The nanobody covered a patch of helices and neighbouring loops, including the N-terminus, on a rhodanese domain-containing protein from a Pelagibacteraceae bacterium. All structures and binding effects here were computed rather than measured, so they may not hold in an experiment.

Target sequence: MIKQIKSSEVKKFIESNPETVLLDVRTEDEWNSLGKPDTKNFGIKSYFITISQDSNFLESVKQNINKKNQVLVMCAAGGRSMIAANLLANEGYSVLNISDGFSGNKEDPGWKNSGLPSLINI

Starting nanobody: QVQLVESGGGLVQPGGSLRLSCAASGSISSFSLVGWYRQAPGEQRESVASMINGVSTQYADSVKGRFTISRDNAKNTVALQMNSLKPEDTAVYYCHAIELPRRGYSEYWGQGTQVTVSS

Predicted complex (target, then binder):
């Protein structure tokens, strides 16, 4: 069972869990056109690794993210990040899914619409 | 474009069983995630059960041990077997799927089927 966290809860979670990193699994087009989460002021690293149907995604995560980290996984609205979170959990990572993602869904506004720090590079 | 069509909803007494089915217009084996969500009046939509890459299953705590997600590749359907139903299971149930092609992704939702558990 992959546990869920809302984007609005991330700052408080990090205060109690300093070994946290953020993993954004969206596409490069989404990062370039819609922006990226900016976690600099939260004191944690962010990683931008597009989820894919092959093993390249998991290999890229293993090359960049330590299994000692608590991983918060995000996509646009929480769906793709569930696939990523499941793959990482099966590999022994500690994961939470950011259920409303960067852009939000029908239930919650998401990282950007919650006013959380974001980078927009065109 | 893939279409998802749910069936099998209805009225059932507490302790009863129902089997929901979701038929897909495309090949269901191409989905990286298939699953069921539900939404009761005045509540948030919640994930009930999911199957990831055809093999890894996940269940909400409230349904674990009572509900079983399964896939039938020959019929091209995803099913939710719901046993020991409770009034709290009353909701509209939605089929959900995600494809991950080489580039991008596609996400599909069914129209929903009503399940009512009432004496």
């Amino acid at each position: 069972m992959i546990k869920q966290i809302k984007s609005s809860e991330v700052k408080k979670f990090i205060e109690s869990n300093p070994e946290t990193v953020l993993l954004d699994v969206r596409t490069e087009d989404e990062w370039n056109s819609l922006g990226k989460p900016d976690t600099k002021n939260f004191g944690i690293k962010s990683y931008f690794i597009t989820i894919s149907q092959d093993s390249n995604f998991l290999e890229s995560v293993k090359q960049n993210i330590n299994k000692k980290n608590q991983v918060l996984v995000m996509c646009a609205a929480g769906g793709r990040s569930m696939i990523a979170a499941n793959l990482l959990a099966n590999e022994g990572y500690s994961v939470l899914n950011i259920s409303d993602g960067f852009s939000g869904n029908k239930e919650d506004p998401g990282w950007k619409n919650s006013g959380l720090p974001s980078l927009i590079n065109i | 474009q893939v279409q998802l069509v749910e069936s099998g909803g209805g009225l059932v007494q507490p302790g009863g069983s129902l089997r929901l089915s979701c038929a897909a217009s495309g090949s269901i084996s191409s989905f990286s995630l298939v699953g069921w969500y539900r939404q009761a009046p005045g509540e948030q939509r919640e994930s009930v059960a999911s199957m990831i890459n055809g093999v890894s299953t996940q269940y909400a705590d409230s349904v674990k041990g009572r509900f079983t997600i399964s896939r039938d590749n020959a019929k091209n359907t995803v099913a939710l077997q719901m046993n020991s139903l409770k009034p709290e299971d009353t909701a509209v149930y939605y089929c959900h799927a995600i494809e991950l092609p080489r580039r991008g992704y596609s996400e599909y939702w069914g129209q929903g089927t009503q399940v009512t558990v009432s004496s």

Numbering runs sequentially along each chain, without an antibody scheme. Initially, the binder's Ser32, Leu33, Ile52, Ile98 and Leu100 surrounded target Ile83, while CDR3 also lay against target Arg80 and CDR2 reached target Asn86, Met1 and Ile2.

## Mutant 1: p.Arg102Tyr

Arg102, in the binder's CDR3, had no stable contact with the target. Once p.Arg102Tyr was in the sequence, predicted affinity was essentially unchanged, and the starting design stayed. The tyrosine only grazed target Asp54, probably too lightly to matter.

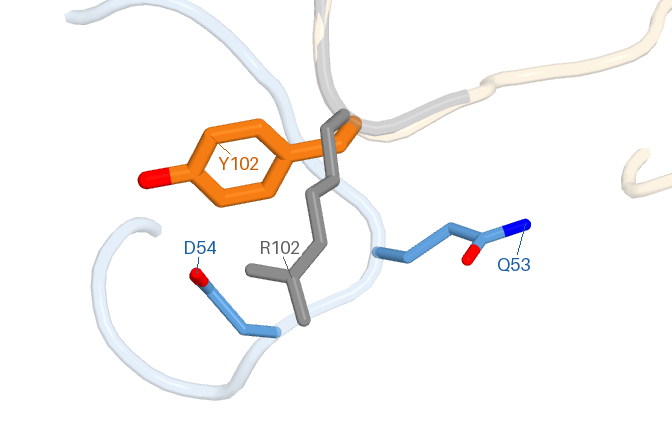
The p.Arg102Tyr site, with the old side chain in gray, the new one in orange, and target Gln53 and Asp54 in blue. Throughout, dashed lines are the polar contacts of just the one model drawn; a bond that most other predictions lack is treated as absent in the text.

## Mutant 2: p.Tyr59Trp + p.Leu100Tyr

Tyr59 in CDR2 brushed target Met1, while Leu100 in CDR3 sat against target Ile51, Arg80 and Ile83. The pair was flagged as probably far looser than the start in predicted binding, and was dropped. No reliable bound structure emerged. A bulky phenol may have crowded the site of Leu100, although this mutant alone could not separate the mutations.

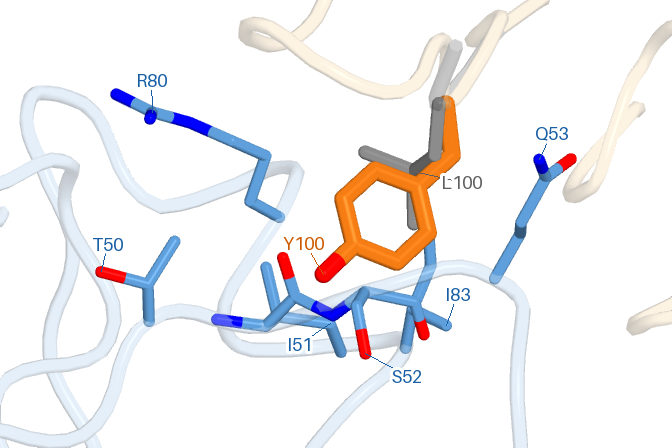
The p.Leu100Tyr variant laid onto the earlier pose, with target Ile51, Arg80 and Ile83.

## Mutant 3: p.Pro101Leu

Pro101 in CDR3 made only glancing contact with target Gln53. With p.Pro101Leu applied, binding was predicted to be enhanced, making this the best design so far. Leu101 formed a main-chain hydrogen bond with the backbone of target Gln53, and binder Leu100 gained contact with target Ser52. Proline lacks an amide hydrogen and restricts the backbone, so replacing it plausibly let the two loops pair.

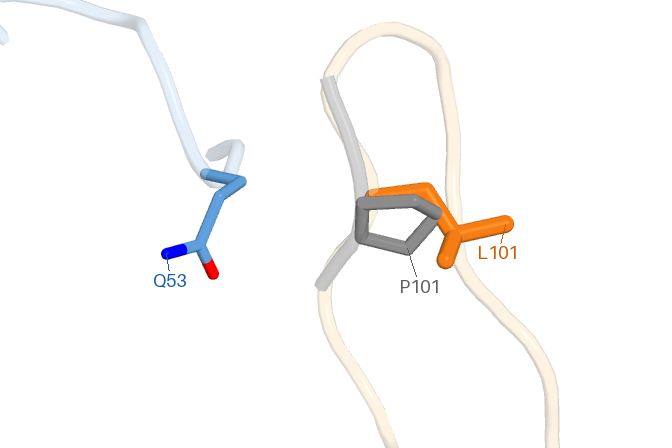
The p.Pro101Leu site with target Gln53.

## Mutant 4: p.Ile52Leu + p.Leu100Pro

Ile52 in CDR2 rested on target Met82, Ile83 and Asn86, and binder Leu100 on target Ile51, Ser52 and Ile83. Once both mutations were in, predicted affinity was far lower than for the best design so far, and neither was kept. The binder could not be placed with confidence. Proline may have distorted CDR3, but altered branching at binder position 52 could also have contributed.

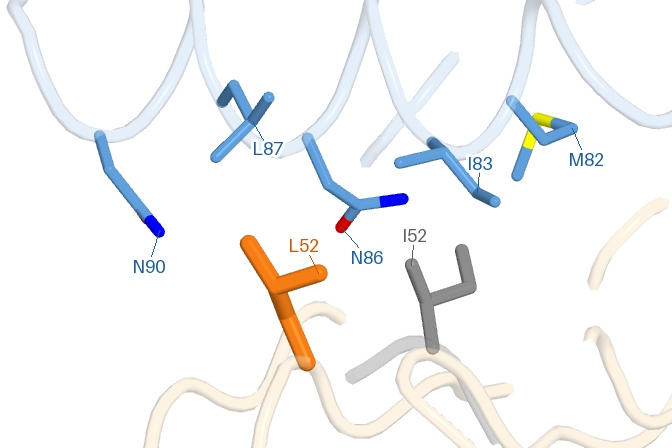
The p.Ile52Leu site with target Met82, Ile83 and Asn86.

## Mutant 5: p.Tyr59Trp

Binder Tyr59, which skimmed target Met1, was now changed alone. The prediction flagged p.Tyr59Trp as probably indistinguishable from the best design so far, so tyrosine stayed. Tryptophan touched Met1 just as lightly. That tolerance pointed to p.Leu100Tyr as the likelier problem in mutant 2, though the background now included Leu101.

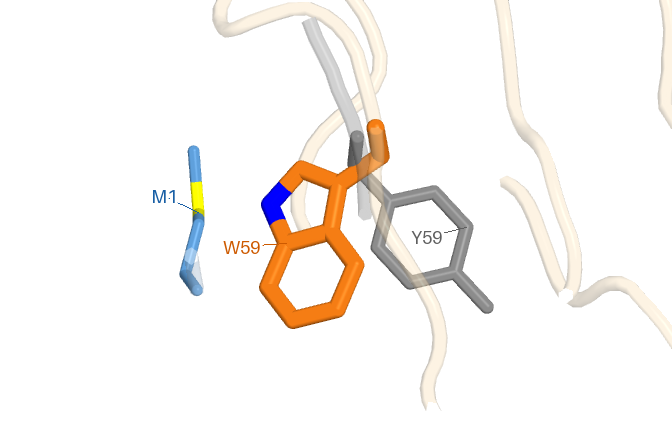
The p.Tyr59Trp site with target Met1.

## Mutant 6: p.Tyr105Asn

Tyr105 in CDR3 lay against target Arg80. With p.Tyr105Asn applied, modelled binding was reduced, and the mutation was discarded. Asn105 contacted target Gly79 and Arg80 and hydrogen-bonded to the latter's backbone, while binder Ile52 and Gln58 lost contact with target Met82. The new bond apparently could not make up for those losses and for removing an aromatic face beside arginine.

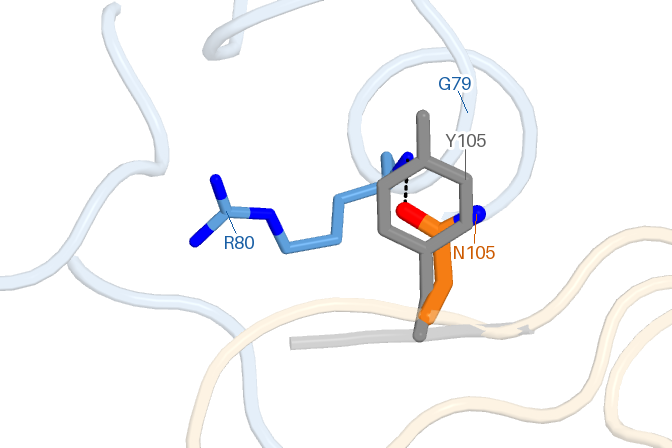
The p.Tyr105Asn site with target Gly79 and Arg80, the old binder laid onto the new pose.

## Mutant 7: p.Ile98Leu + p.Leu100Ile

In CDR3, Ile98 touched target Gly79 and Ile83, and Leu100 touched target Ile51, Ser52 and Ile83. Once both mutations were in, predicted affinity was higher, and this became the best design so far.

Leu98 kept target Gly79 but exchanged Ile83 for Arg80. Ile100 retained its predecessor's partners, adding target Arg80 and a backbone hydrogen bond to target Gln53. Binder Arg102 also paired backbones with target Asp54, although binder Ile52 lost target Met82. These side chains are isomers, so the gain probably came from shape, which seated CDR3 better along the target loop. Neither mutation could be credited alone.

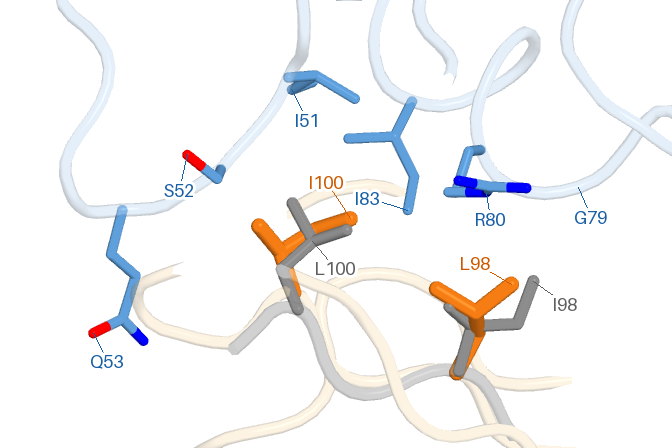
The p.Ile98Leu + p.Leu100Ile sites with target Ile51, Ser52, Gln53, Gly79, Arg80 and Ile83.

## Mutant 8: p.Leu98Phe

Binder Leu98 nestled against target Gly79 and Arg80. In predicted binding, p.Leu98Phe was flagged as probably far looser than the best design so far, and leucine stayed. There was no dependable pose to inspect, but a rigid ring was plausibly too large for a position so close to the target helix.

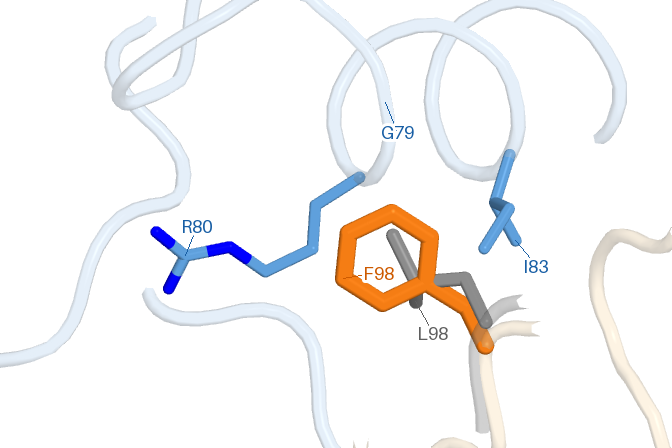
The p.Leu98Phe site with target Gly79, Arg80 and Ile83.

## Mutant 9: p.Ile100Met

Binder Ile100 contacted target Ile51, Ser52, Arg80 and Ile83, with a backbone hydrogen bond to Gln53. With p.Ile100Met applied, binding was predicted to be greatly reduced, so isoleucine remained.

Methionine reached the same residues but lacked the hydrogen bond, and binder Arg102 lost contact with target Gln53. New contacts from binder Ser47 to target Glu107 and binder Ile52 to target Met82 did not compensate. A long, flexible side chain probably braced the loop less well than a compact, branched one.

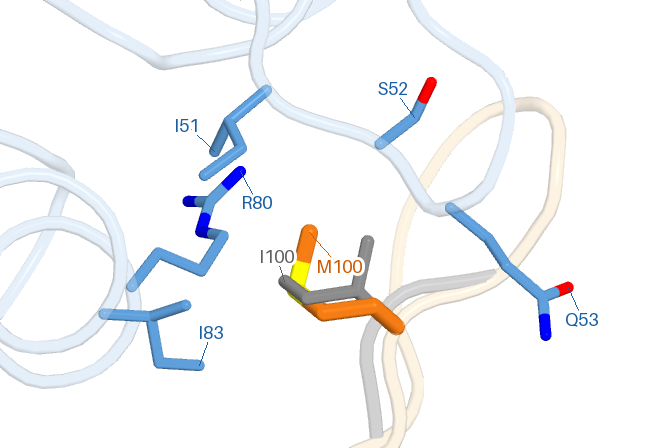
The p.Ile100Met site with target Ile51, Ser52, Gln53, Arg80 and Ile83.

## Mutant 10: p.Gly104His

Gly104 in CDR3 lightly brushed target Thr27 and Ser52. Once p.Gly104His was in the sequence, computed affinity was far lower, and glycine was retained.

Histidine found no lasting partner. Binder Leu98 lost target Arg80, and binder Leu101 and Arg102 lost their backbone hydrogen bonds to target Gln53 and Ser52, respectively, despite gains elsewhere at target Met1 and Met82. Glycine may have allowed a loop shape that histidine could not adopt.

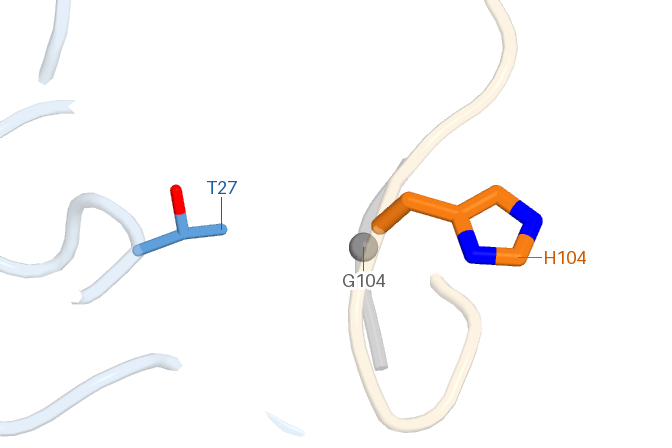
The p.Gly104His site with target Thr27.

## Mutant 11: p.Gly54Glu

Gly54 in CDR2 had no consistent target contact. The prediction flagged p.Gly54Glu as probably tighter than the best design so far, and it was carried forward. Glutamate had no consistent contact either, and the only addition was framework Lys64 touching target Met1. The contacts did not readily explain this gain.

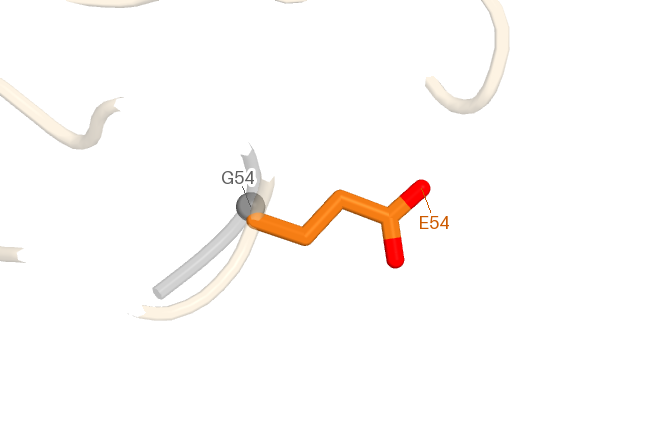
The p.Gly54Glu site, with no target residue near enough to draw.

## Mutant 12: p.Ser32Tyr

Ser32 in CDR1 sat against target Ile83. With p.Ser32Tyr applied, expected binding was sharply reduced, and serine stayed. The complex had no well-defined arrangement. With other binder residues already gathered around Ile83, there was probably no room for tyrosine.

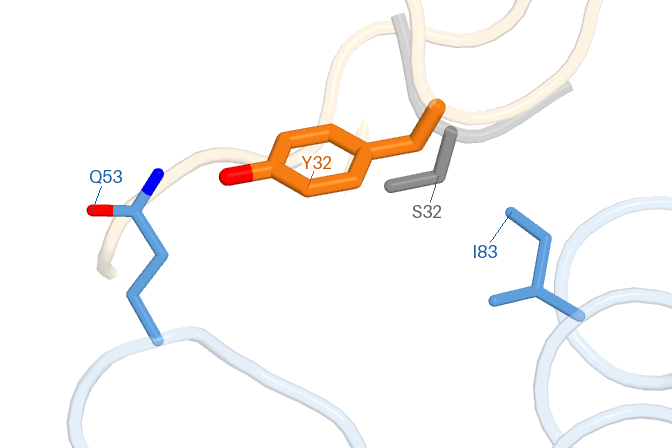
The p.Ser32Tyr variant laid onto the earlier pose, with target Gln53 and Ile83.

## Mutant 13: p.Tyr105Phe

This mutation removed the hydroxyl from binder Tyr105, which rested on target Arg80. Once p.Tyr105Phe was in, predicted affinity was about the same, and it was not adopted. Phenylalanine preserved the Arg80 contact, though binder Lys64 lost target Met1. The ring therefore seemed to matter more than the hydroxyl, consistent with a cation–π interaction.

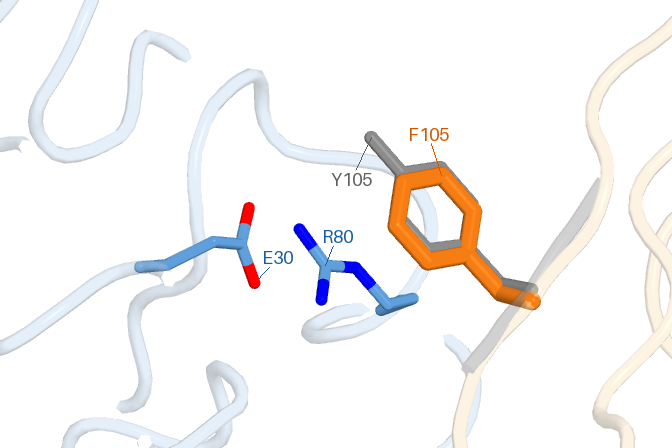
The p.Tyr105Phe site with target Glu30 and Arg80.

## Mutant 14: p.Tyr105Gly

Here binder Tyr105 lost the entire side chain that met target Arg80. Modelled binding was flagged as probably far looser than for the best design so far, and the mutation was dropped. No trustworthy pose was found. Glycine likely both removed the packing surface and made CDR3 floppier.

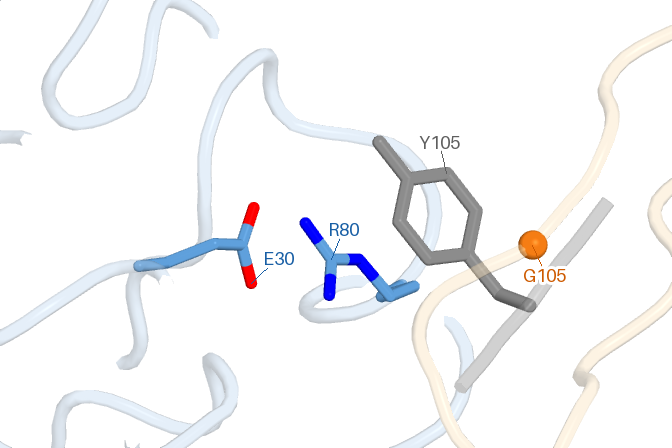
The p.Tyr105Gly site with target Glu30 and Arg80.

## Mutant 15: p.Arg103Asn

Arg103 in CDR3 formed a salt bridge with target Asp54. With p.Arg103Asn applied, binding was predicted to be reduced, so arginine stayed. Asn103 had no steady partner, and backbone hydrogen bonds disappeared between binder Ile100 and target Gln53, and between binder Arg102 and target Ser52 and Asp54. Ile100 did pick up target Arg80, a contact that came and went between models. The charge pair probably helped hold the two loops together.

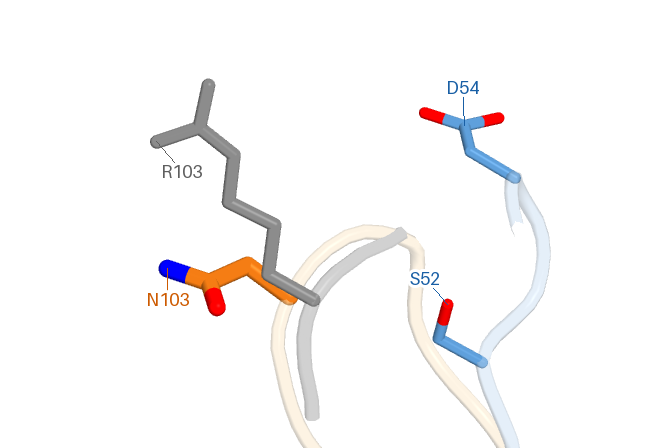
The p.Arg103Asn site with target Ser52 and Asp54.

## Mutant 16: p.Asn53Tyr + p.Arg102His

Asn53 in CDR2 hydrogen-bonded to target Asn86. Binder Arg102 by now lay against target Asp54, forming a salt bridge with it and backbone hydrogen bonds with both it and target Ser52. Once both mutations were in, predicted affinity was far lower, and neither was kept. No confident placement resulted. Tyrosine may have disrupted the Asn86 bond, and mostly neutral histidine would be a poor partner for aspartate, but their effects could not be separated.

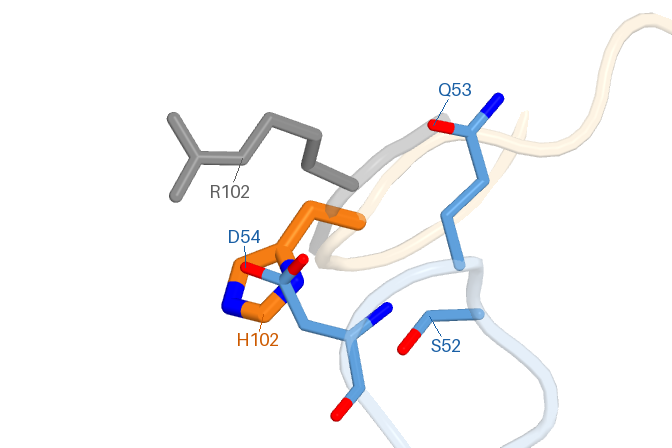
The p.Arg102His variant laid onto the earlier pose, with target Ser52, Gln53 and Asp54.

## Mutant 17: p.Tyr105Ile

Binder Tyr105, still against target Arg80, was exchanged for a branched aliphatic residue. The prediction flagged p.Tyr105Ile as probably far looser than the best design so far, and tyrosine stayed. The bound arrangement was unresolved. Alongside the asparagine, phenylalanine and glycine results, this suggested that the position needed a flat aromatic ring and that hydrophobicity alone was insufficient.

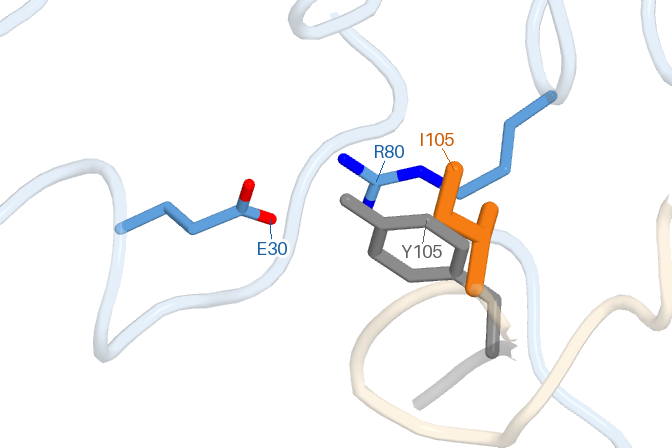
The p.Tyr105Ile variant laid onto the earlier pose, with target Glu30 and Arg80.

## The resulting design and what the target favored

The best design overall was mutant 11, carrying p.Gly54Glu + p.Ile98Leu + p.Leu100Ile + p.Pro101Leu. It was predicted to bind far better than the start, with moderate confidence in the modelled interface.

Final nanobody: QVQLVESGGGLVQPGGSLRLSCAASGSISSFSLVGWYRQAPGEQRESVASMINEVSTQYADSVKGRFTISRDNAKNTVALQMNSLKPEDTAVYYCHALEILRRGYSEYWGQGTQVTVSS

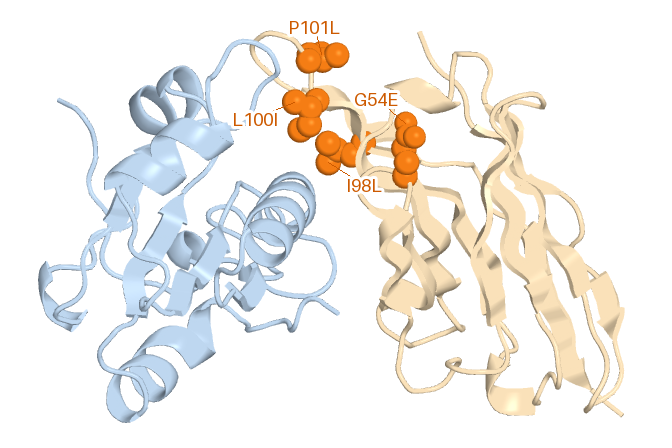
The whole final complex, with the target in pale blue, the binder in pale orange, and side chains that differ from the start as orange spheres.

The predictions favored a CDR3 that gripped the target helix at Gly79, Arg80 and Ile83 while pairing its backbone with the target loop from Ser52 to Asp54. On the binder, that meant compact, branched Leu98 and Ile100 together, leucine rather than proline at 101, glycine at 104, and tyrosine or phenylalanine at 105. Arginine was favored at 103, opposite target Asp54. The case for Arg102 was less clear, since tyrosine was tolerated there before the loops paired.

Outside CDR3, the favored design kept a small Ser32 against target Ile83, and Ile52, Asn53 and Ser56 around target Asn86. Binder Glu54 was preferred to glycine for no evident structural reason. The predictions argued against aromatic bulk at binder positions 32, 98 and probably 100, methionine at 100, histidine at 104, and removing either the charge at 103 or the ring at 105.